User: What is the target, and where does the binder sit?

Model: It is an N-acetyltransferase domain-containing protein from Bacteroidota. The site spans an acidic and aromatic helix, nearby loops and several strands. All structures and outcomes here are predictions, with no measurements behind them.

User: Here is the target: MPEIILKLEHCTLRPFTWADAKSLAKYANHYQVAAFLRPSFPQPFTRNDAEEYIYFCMHAQDAIVLAVQVNDEAIGSIGVQLVTFKGKQTWELGYWIGFPFWHKGIMNEAVKNFVRYLTSYLKTNEIIAKVYNLNIASIKVLQNNGFVRINSAETTRIRTGQLAEEWVFIKKL

And the starting 76-residue minibinder, our first reference: MAGLGARLSRAERRRIRRIIRRALARRLPGALTPEMERLLREADESPEAFDRFVDHLYATAFRELFDAYFDWGRRR

Predicted complex (target, then binder):
């Protein structure tokens, strides 16, 4: 895969580097960041987890995962992973950013431009995303970017112990 | 195209080896078979030996380790 760098108004999307381990461990290691991510996402998120994360982003098969950079620090992550959805291969969008950077329009800008890039780069005609229904902020980011809800999973218990549904969104490109 | 081992410094190959051994021990210890242990030891000997380790990792464990961090909502 070619090296992808998207310089945007409020952030830069770029490949991870080993130097990102310190900031990644700092910003990923927050209860509220982990609350709506899959239970397998580490909490606490250590420097060792950051090194593993960076390795997998650098060397992923069938995925593209970029650092969200603000002020020369990796403060979050955005990516797509090739998955099987309803019997066919589909790209699934995922993202997170550190708690201090929430509600500033950063992820909305990141998703908009990343998806636009992927439309050209991957030659794909659709992208899905999955989000817990309790994650109102993420749902708004998806809706603002033209994703439409198409499915709900059964109720599940998320990391906080709360009951939630996992909603599936799709964007046709 | 040249293999990954030839594109990395020896220091970076050693870093990756350490990271992966630690990840397997913590998250997927069943993948630390005698064959994987041998490949991990040999990975420092040459870029080609590193590539054999990486090929085995991809065939046996990479996706499962990757999914622990990046399974955004995947269900089986």
């Amino acid at each position: 895969m070619p090296e992808i760098i998207l310089k945007l108004e409020h952030c830069t999307l770029r490949p991870f580097t080993w130097a990102d381990a310190k900031s990644l461990a700092k910003y990923a290691n927050h209860y509220q960041v982990a609350a709506f991510l899959r239970p397998s996402f580490p909490q606490p998120f250590t420097r060792n987890d950051a090194e593993e994360y960076i390795y997998f982003c650098m060397h992923a098969q069938d995925a593209i995962v970029l650092a969200v950079q603000v002020n020369d620090e990796a403060i979050g992550s955005i990516g797509v992973q090739l998955v099987t959805f309803k019997g066919k291969q589909t790209w699934e969008l995922g993202y997170w950013i550190g708690f201090p950077f929430w509600h500033k329009g950063i992820m909305n800008e990141a998703v908009k431009n990343f998806v636009r890039y992927l439309t050209s780069y991957l030659k794909t005609n659709e992208i899905i995303a999955k989000v817990y229904n309790l994650n109102i902020a993420s749902i708004k980011v998806l809706q603002n970017n033209g994703f439409v809800r198409i499915n709900s999973a059964e109720t599940t218990r998320i990391r906080t112990g709360q009951l939630a549904e996992e909603w599936v969104f799709i964007k046709k490109l | 195209m040249a293999g990954l081992g030839a594109r990395l410094s020896r220091a970076e190959r050693r870093r990756i080896r350490r990271i992966i051994r630690r990840a397997l021990a913590r998250r997927l210890p069943g993948a630390l078979t005698p064959e994987m242990e041998r490949l991990l030891r040999e990975a420092d000997e040459s870029p080609e030996a590193f590539d054999r380790f990486v090929d085995h990792l991809y065939a046996t464990a990479f996706r499962e380790l990757f999914d622990a961090y990046f399974d955004w909502g995947r269900r089986r």

Binder Arg22 lies against target Asn48 and forms salt bridges with Glu51 and Glu52. Should I worry that R22V might wreck binding?

Model: Yes, binding is predicted to worsen. Valine only grazes target Glu52, and probably lacks the reach and charge this acidic patch favors.

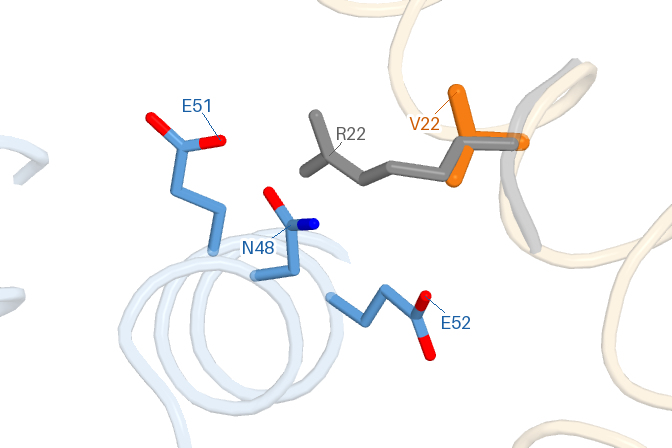
R22V near target Asn48, Glu51 and Glu52, with the old side chain gray, the new one orange and target residues blue. Here and below, any dashes link polar atoms that lie close in one sampled model; the text goes by what most predictions agree on, which may be fewer bonds.

User: Does I16M+L65M+D71W improve recognition? Binder Ile16 contacts target Trp18 and Tyr55, Leu65 contacts target Phe56, and Asp71 brushes target Arg38 and Gln81.

Model: No, predicted recognition worsens. Both methionines keep the old partners, Met16 adds target His59, and Trp71 meets target Leu37, Arg38 and Phe41. However, binder Glu12's hydrogen bond to target Trp18 and binder Ile20's contact with Phe56 disappear. No substitution can be singled out.

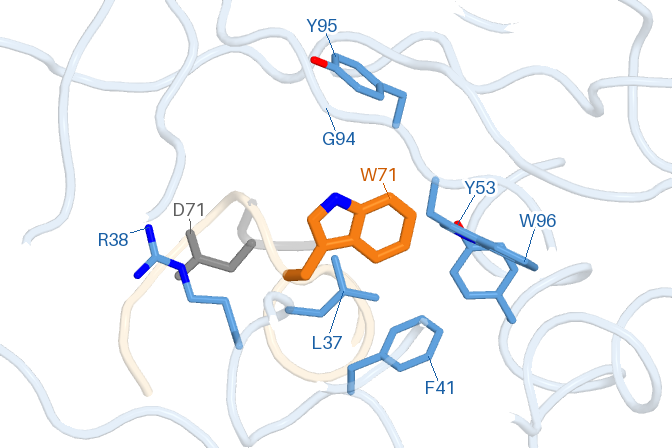
D71W near target Leu37, Arg38 and Phe41, with the old binder overlaid on the new pose.

User: With R22Y replacing that salt-bridging arginine, is binding tightened or loosened?

Model: Loosened, by the look of the prediction. Tyrosine still reaches target Asn48 but loses the salt bridges. Valine fails too, so charge likely matters more than bulk.

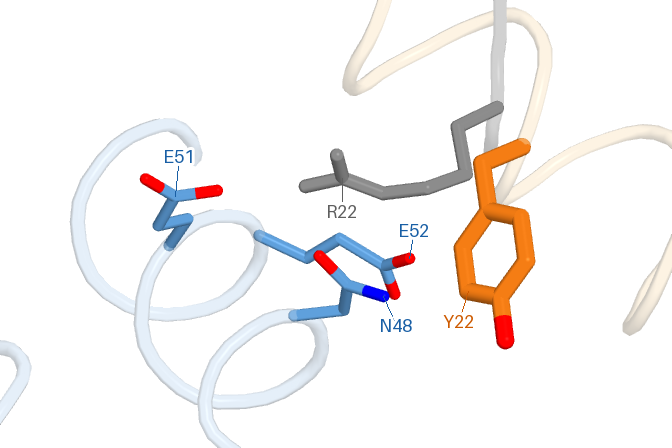
R22Y beside target Asn48, Glu51 and Glu52.

User: Binder Trp72 rests against target Gly94. Any binding benefit from W72F?

Model: No predicted benefit, no harm. Phenylalanine keeps that contact, so the smaller ring seems sufficient in this pose. The reference keeps tryptophan.

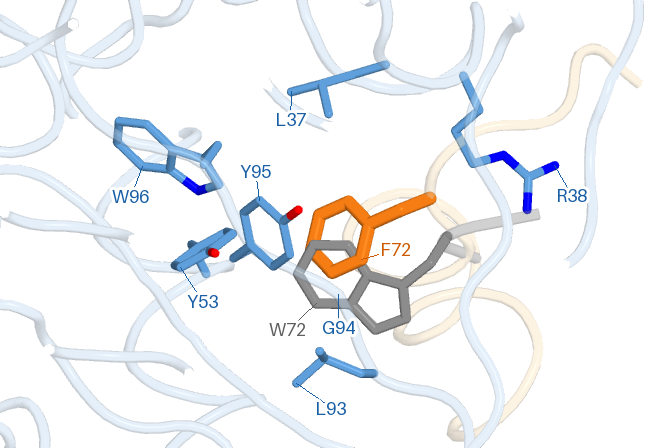
W72F among target Tyr53, Gly94, Tyr95 and Trp96.

User: Is R15E+R63G+F66W a gain-of-affinity combination? Binder Arg15 touches target Trp18, Arg63 hydrogen-bonds to target Leu82's backbone, and Phe66 contacts target Phe56, Ala60, Ala63 and Gln81.

Model: No, it greatly reduces predicted affinity. Glu15 sits near target Glu51, Gly63 has no lasting contact, and Trp66 keeps the old partners, now hydrogen-bonding to Gln81. Charge repulsion and glycine destabilizing the helix are plausible causes, though neither is isolated.

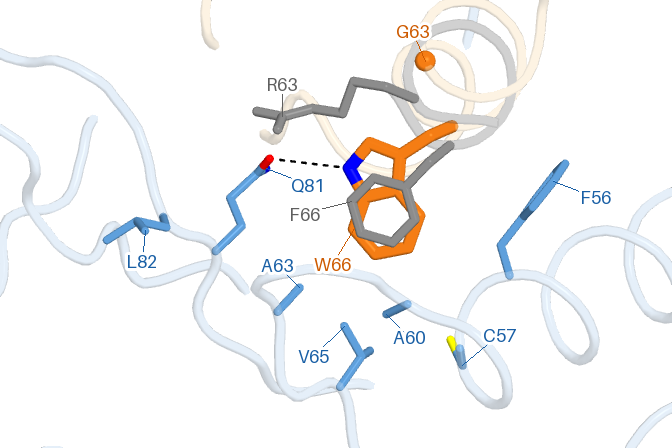
F66W and R63G near target Phe56, Ala60, Gln81 and Leu82.

User: Binder Leu65 leans on target Phe56. I'm worried L65S might hurt. Should I be?

Model: Yes, binding is predicted to be far worse. Serine loses hold of the target, and binder Phe62 parts from target Tyr55. A small polar side chain probably cannot cover the Phe56 ring.

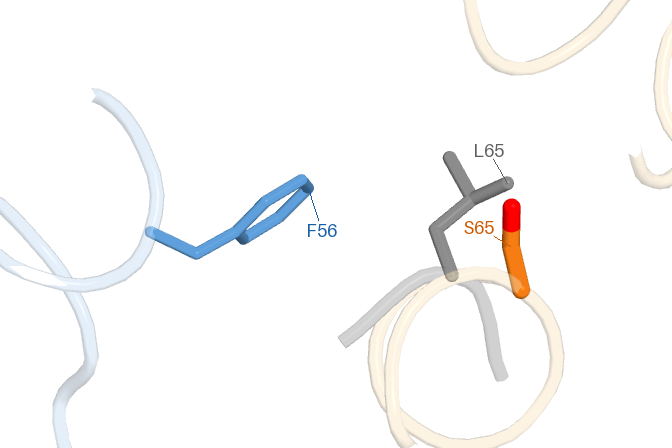
L65S beside target Phe56.

User: Does R15W, at the arginine touching target Trp18, improve recognition?

Model: No, predicted recognition is about the same, so arginine stays. Tryptophan contacts target Trp18 and Glu51, while binder Glu12 loses its hydrogen bond. Positive charge appears dispensable here.

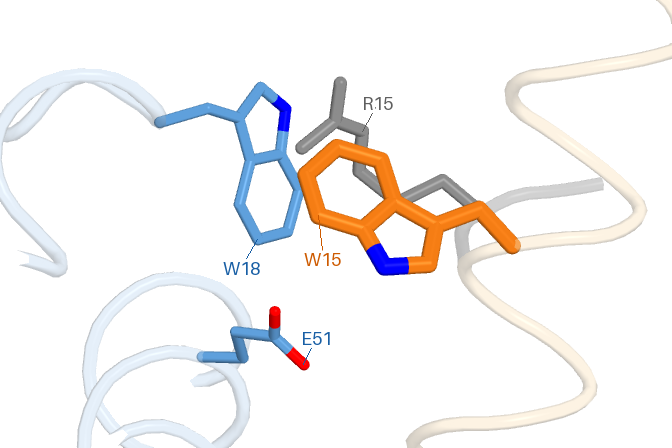
R15W beside target Trp18 and Glu51.

User: Binder Phe70 nestles against target Tyr53, Cys57 and Val65. Does F70G tighten or loosen binding?

Model: It loosens it, in the model. Glycine only skims target Phe56 and Gln81, and the pose shifts. Binder Asp71 gains a salt bridge to target Arg38, which apparently cannot offset the vacated hydrophobic patch.

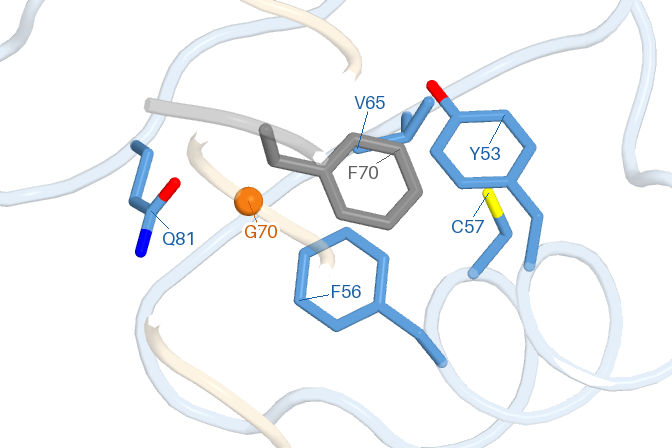
F70G near target Tyr53, Cys57 and Val65.

User: Any benefit from R22E+R26A+L57A? Alongside Arg22's salt bridges, binder Arg26 pairs with target Asp49 and Glu52, and Leu57 touches target Tyr55.

Model: None, it is a large predicted liability. Glu22 faces the like charge of target Glu52, neither alanine keeps a contact, and the binder repositions. This fits the acidic patch favoring arginine, though the individual costs are unknown.

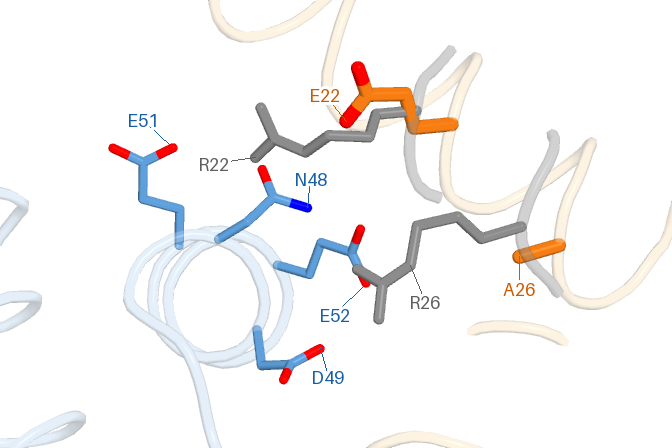
R22E and R26A facing target Asn48, Asp49, Glu51 and Glu52.

User: Is F66E+A68I+R74F a gain in affinity? Binder Phe66 sits against target Phe56, Ala60, Ala63 and Gln81, Ala68's backbone hydrogen-bonds to target Ser40, and Arg74 grazes target Arg38, Glu92 and Lys130.

Model: Yes, predicted affinity improves, and this becomes the reference. In a shifted pose, Phe74 lies across target Gly79, Val80, Gln81, Leu93 and Gly94. Glu66 keeps target Phe56 and hydrogen-bonds to Gln61's backbone, while Ile68 has no persistent partner. Glycines leave room for a flat ring on those strands, which may help, but the credit belongs to the combination.

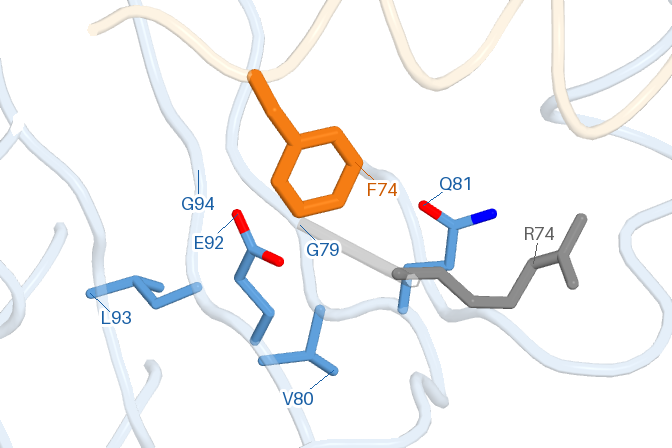
R74F against target Gly79, Val80, Gln81, Leu93 and Gly94, with the old binder overlaid on the new pose.

User: Binder Arg76 now makes salt bridges with target Glu92 and Glu166 and backbone hydrogen bonds with Phe36 and Tyr132, and sits near Arg38. Should R76M worry me?

Model: No, it seems to leave predicted binding alone, and the reference stands. Methionine contacts target Gly94 and Tyr95, and its backbone hydrogen-bonds to Asn135. The binder's tail may simply have alternative resting places.

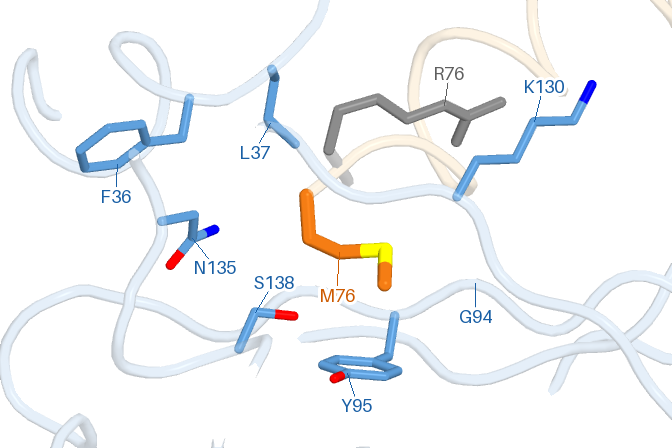
R76M near target Gly94, Tyr95 and Asn135.

User: Does L65R, replacing the leucine on target Phe56, improve recognition?

Model: No, predicted recognition worsens sharply. Arginine forms a salt bridge with target Asp62, but leaves Phe56, as do binder Ile20 and Phe62. Together with serine, this suggests position 65 supports a hydrophobic cluster.

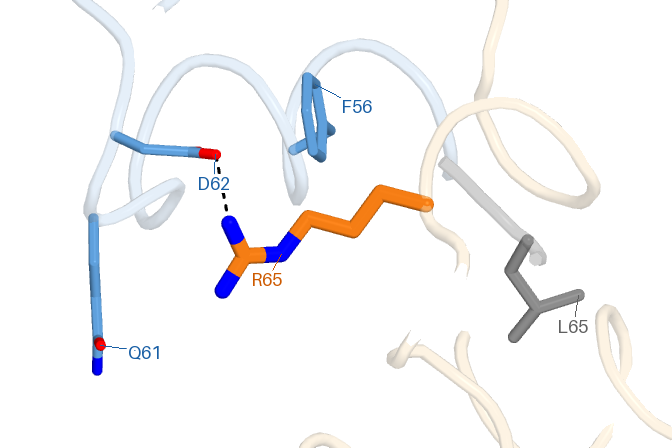
L65R near target Phe56 and Asp62, with the old binder overlaid on the new pose.

User: Tightened or loosened with A23Y+R27A+F70G? Binder Ala23 touches target Glu52, Arg27 pairs with target Asp49 and Glu52, and Phe70 now contacts target Phe56, Cys57, Ala60, Ala63, Val65 and Gln81.

Model: Greatly loosened, as modelled. Tyr23 still touches target Glu52, Ala27 loses the salt bridges, and Gly70 merely brushes target Gln81. F70G alone hurt the earlier reference, so it probably contributes, perhaps compounded by the lost charge.

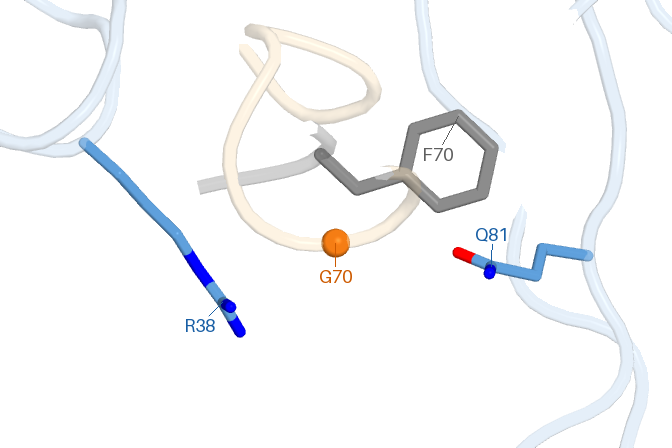
F70G near target Arg38 and Gln81, with the old binder overlaid on the new pose.

User: Binder Phe62 contacts target Phe56, His59 and Gln61. Any benefit from F62Y?

Model: Neither benefit nor harm is predicted, so phenylalanine stays. Tyrosine keeps target Phe56 and hydrogen-bonds to His59's backbone. The shared ring is probably what counts.

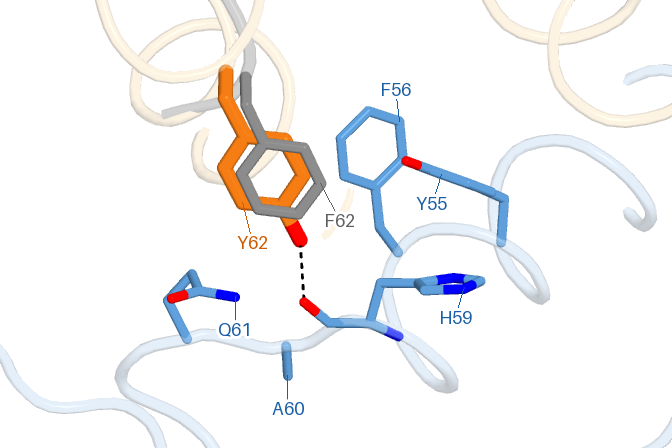
F62Y beside target Phe56, His59 and Gln61.

User: Binder Glu66 touches target Phe56 and hydrogen-bonds to Gln61's backbone. Is E66Q a gain-of-affinity substitution?

Model: Yes, predicted affinity improves, making this the reference. Glutamine keeps both interactions and also fits against target Ala60 and Gln61. A neutral amide is likely easier to bury than a carboxylate, especially near target Asp62.

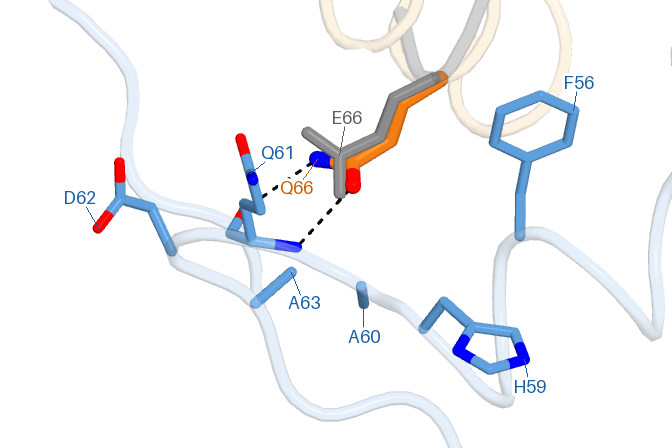
E66Q among target Phe56, Ala60, Gln61 and Asp62.

User: Which design is best overall?

Model: The one carrying F66Q+A68I+R74F, predicted to bind far better than the start, with a confidently modelled interface: MAGLGARLSRAERRRIRRIIRRALARRLPGALTPEMERLLREADESPEAFDRFVDHLYATAFRELQDIYFDWGFRR

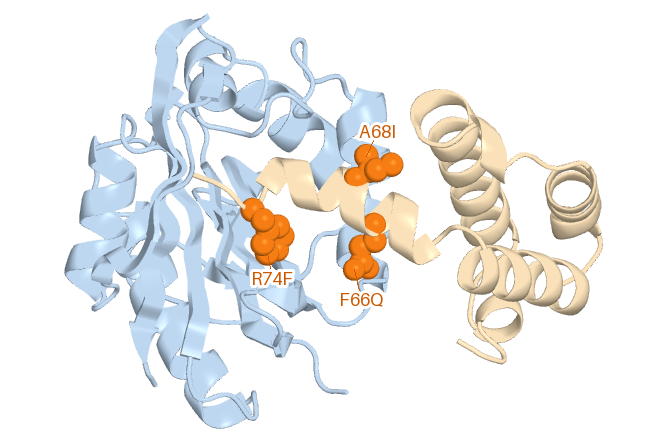
The final complex, with the target pale blue, the binder pale orange and side chains that differ from the start as orange spheres.

User: What does this target want from a binder?

Model: The predictions favor arginines at binder positions 22, 26 and 27 facing target Asp49, Glu51 and Glu52, with the clearest evidence at 22. They also favor hydrophobic cover around target Phe56: leucine at 65, phenylalanine at 70 and an aromatic ring at 62, supported by Ile20 and Tyr69. At 66, glutamine beats glutamate. Phe74 lies on the target's strands, although its contribution is never isolated. Positions 15, 72 and 76 tolerate the single replacements tried.

The predictions argue against removing positive charge at 22, placing acids opposite the acidic helix, putting polar or charged side chains at 65, and stripping the ring from 70.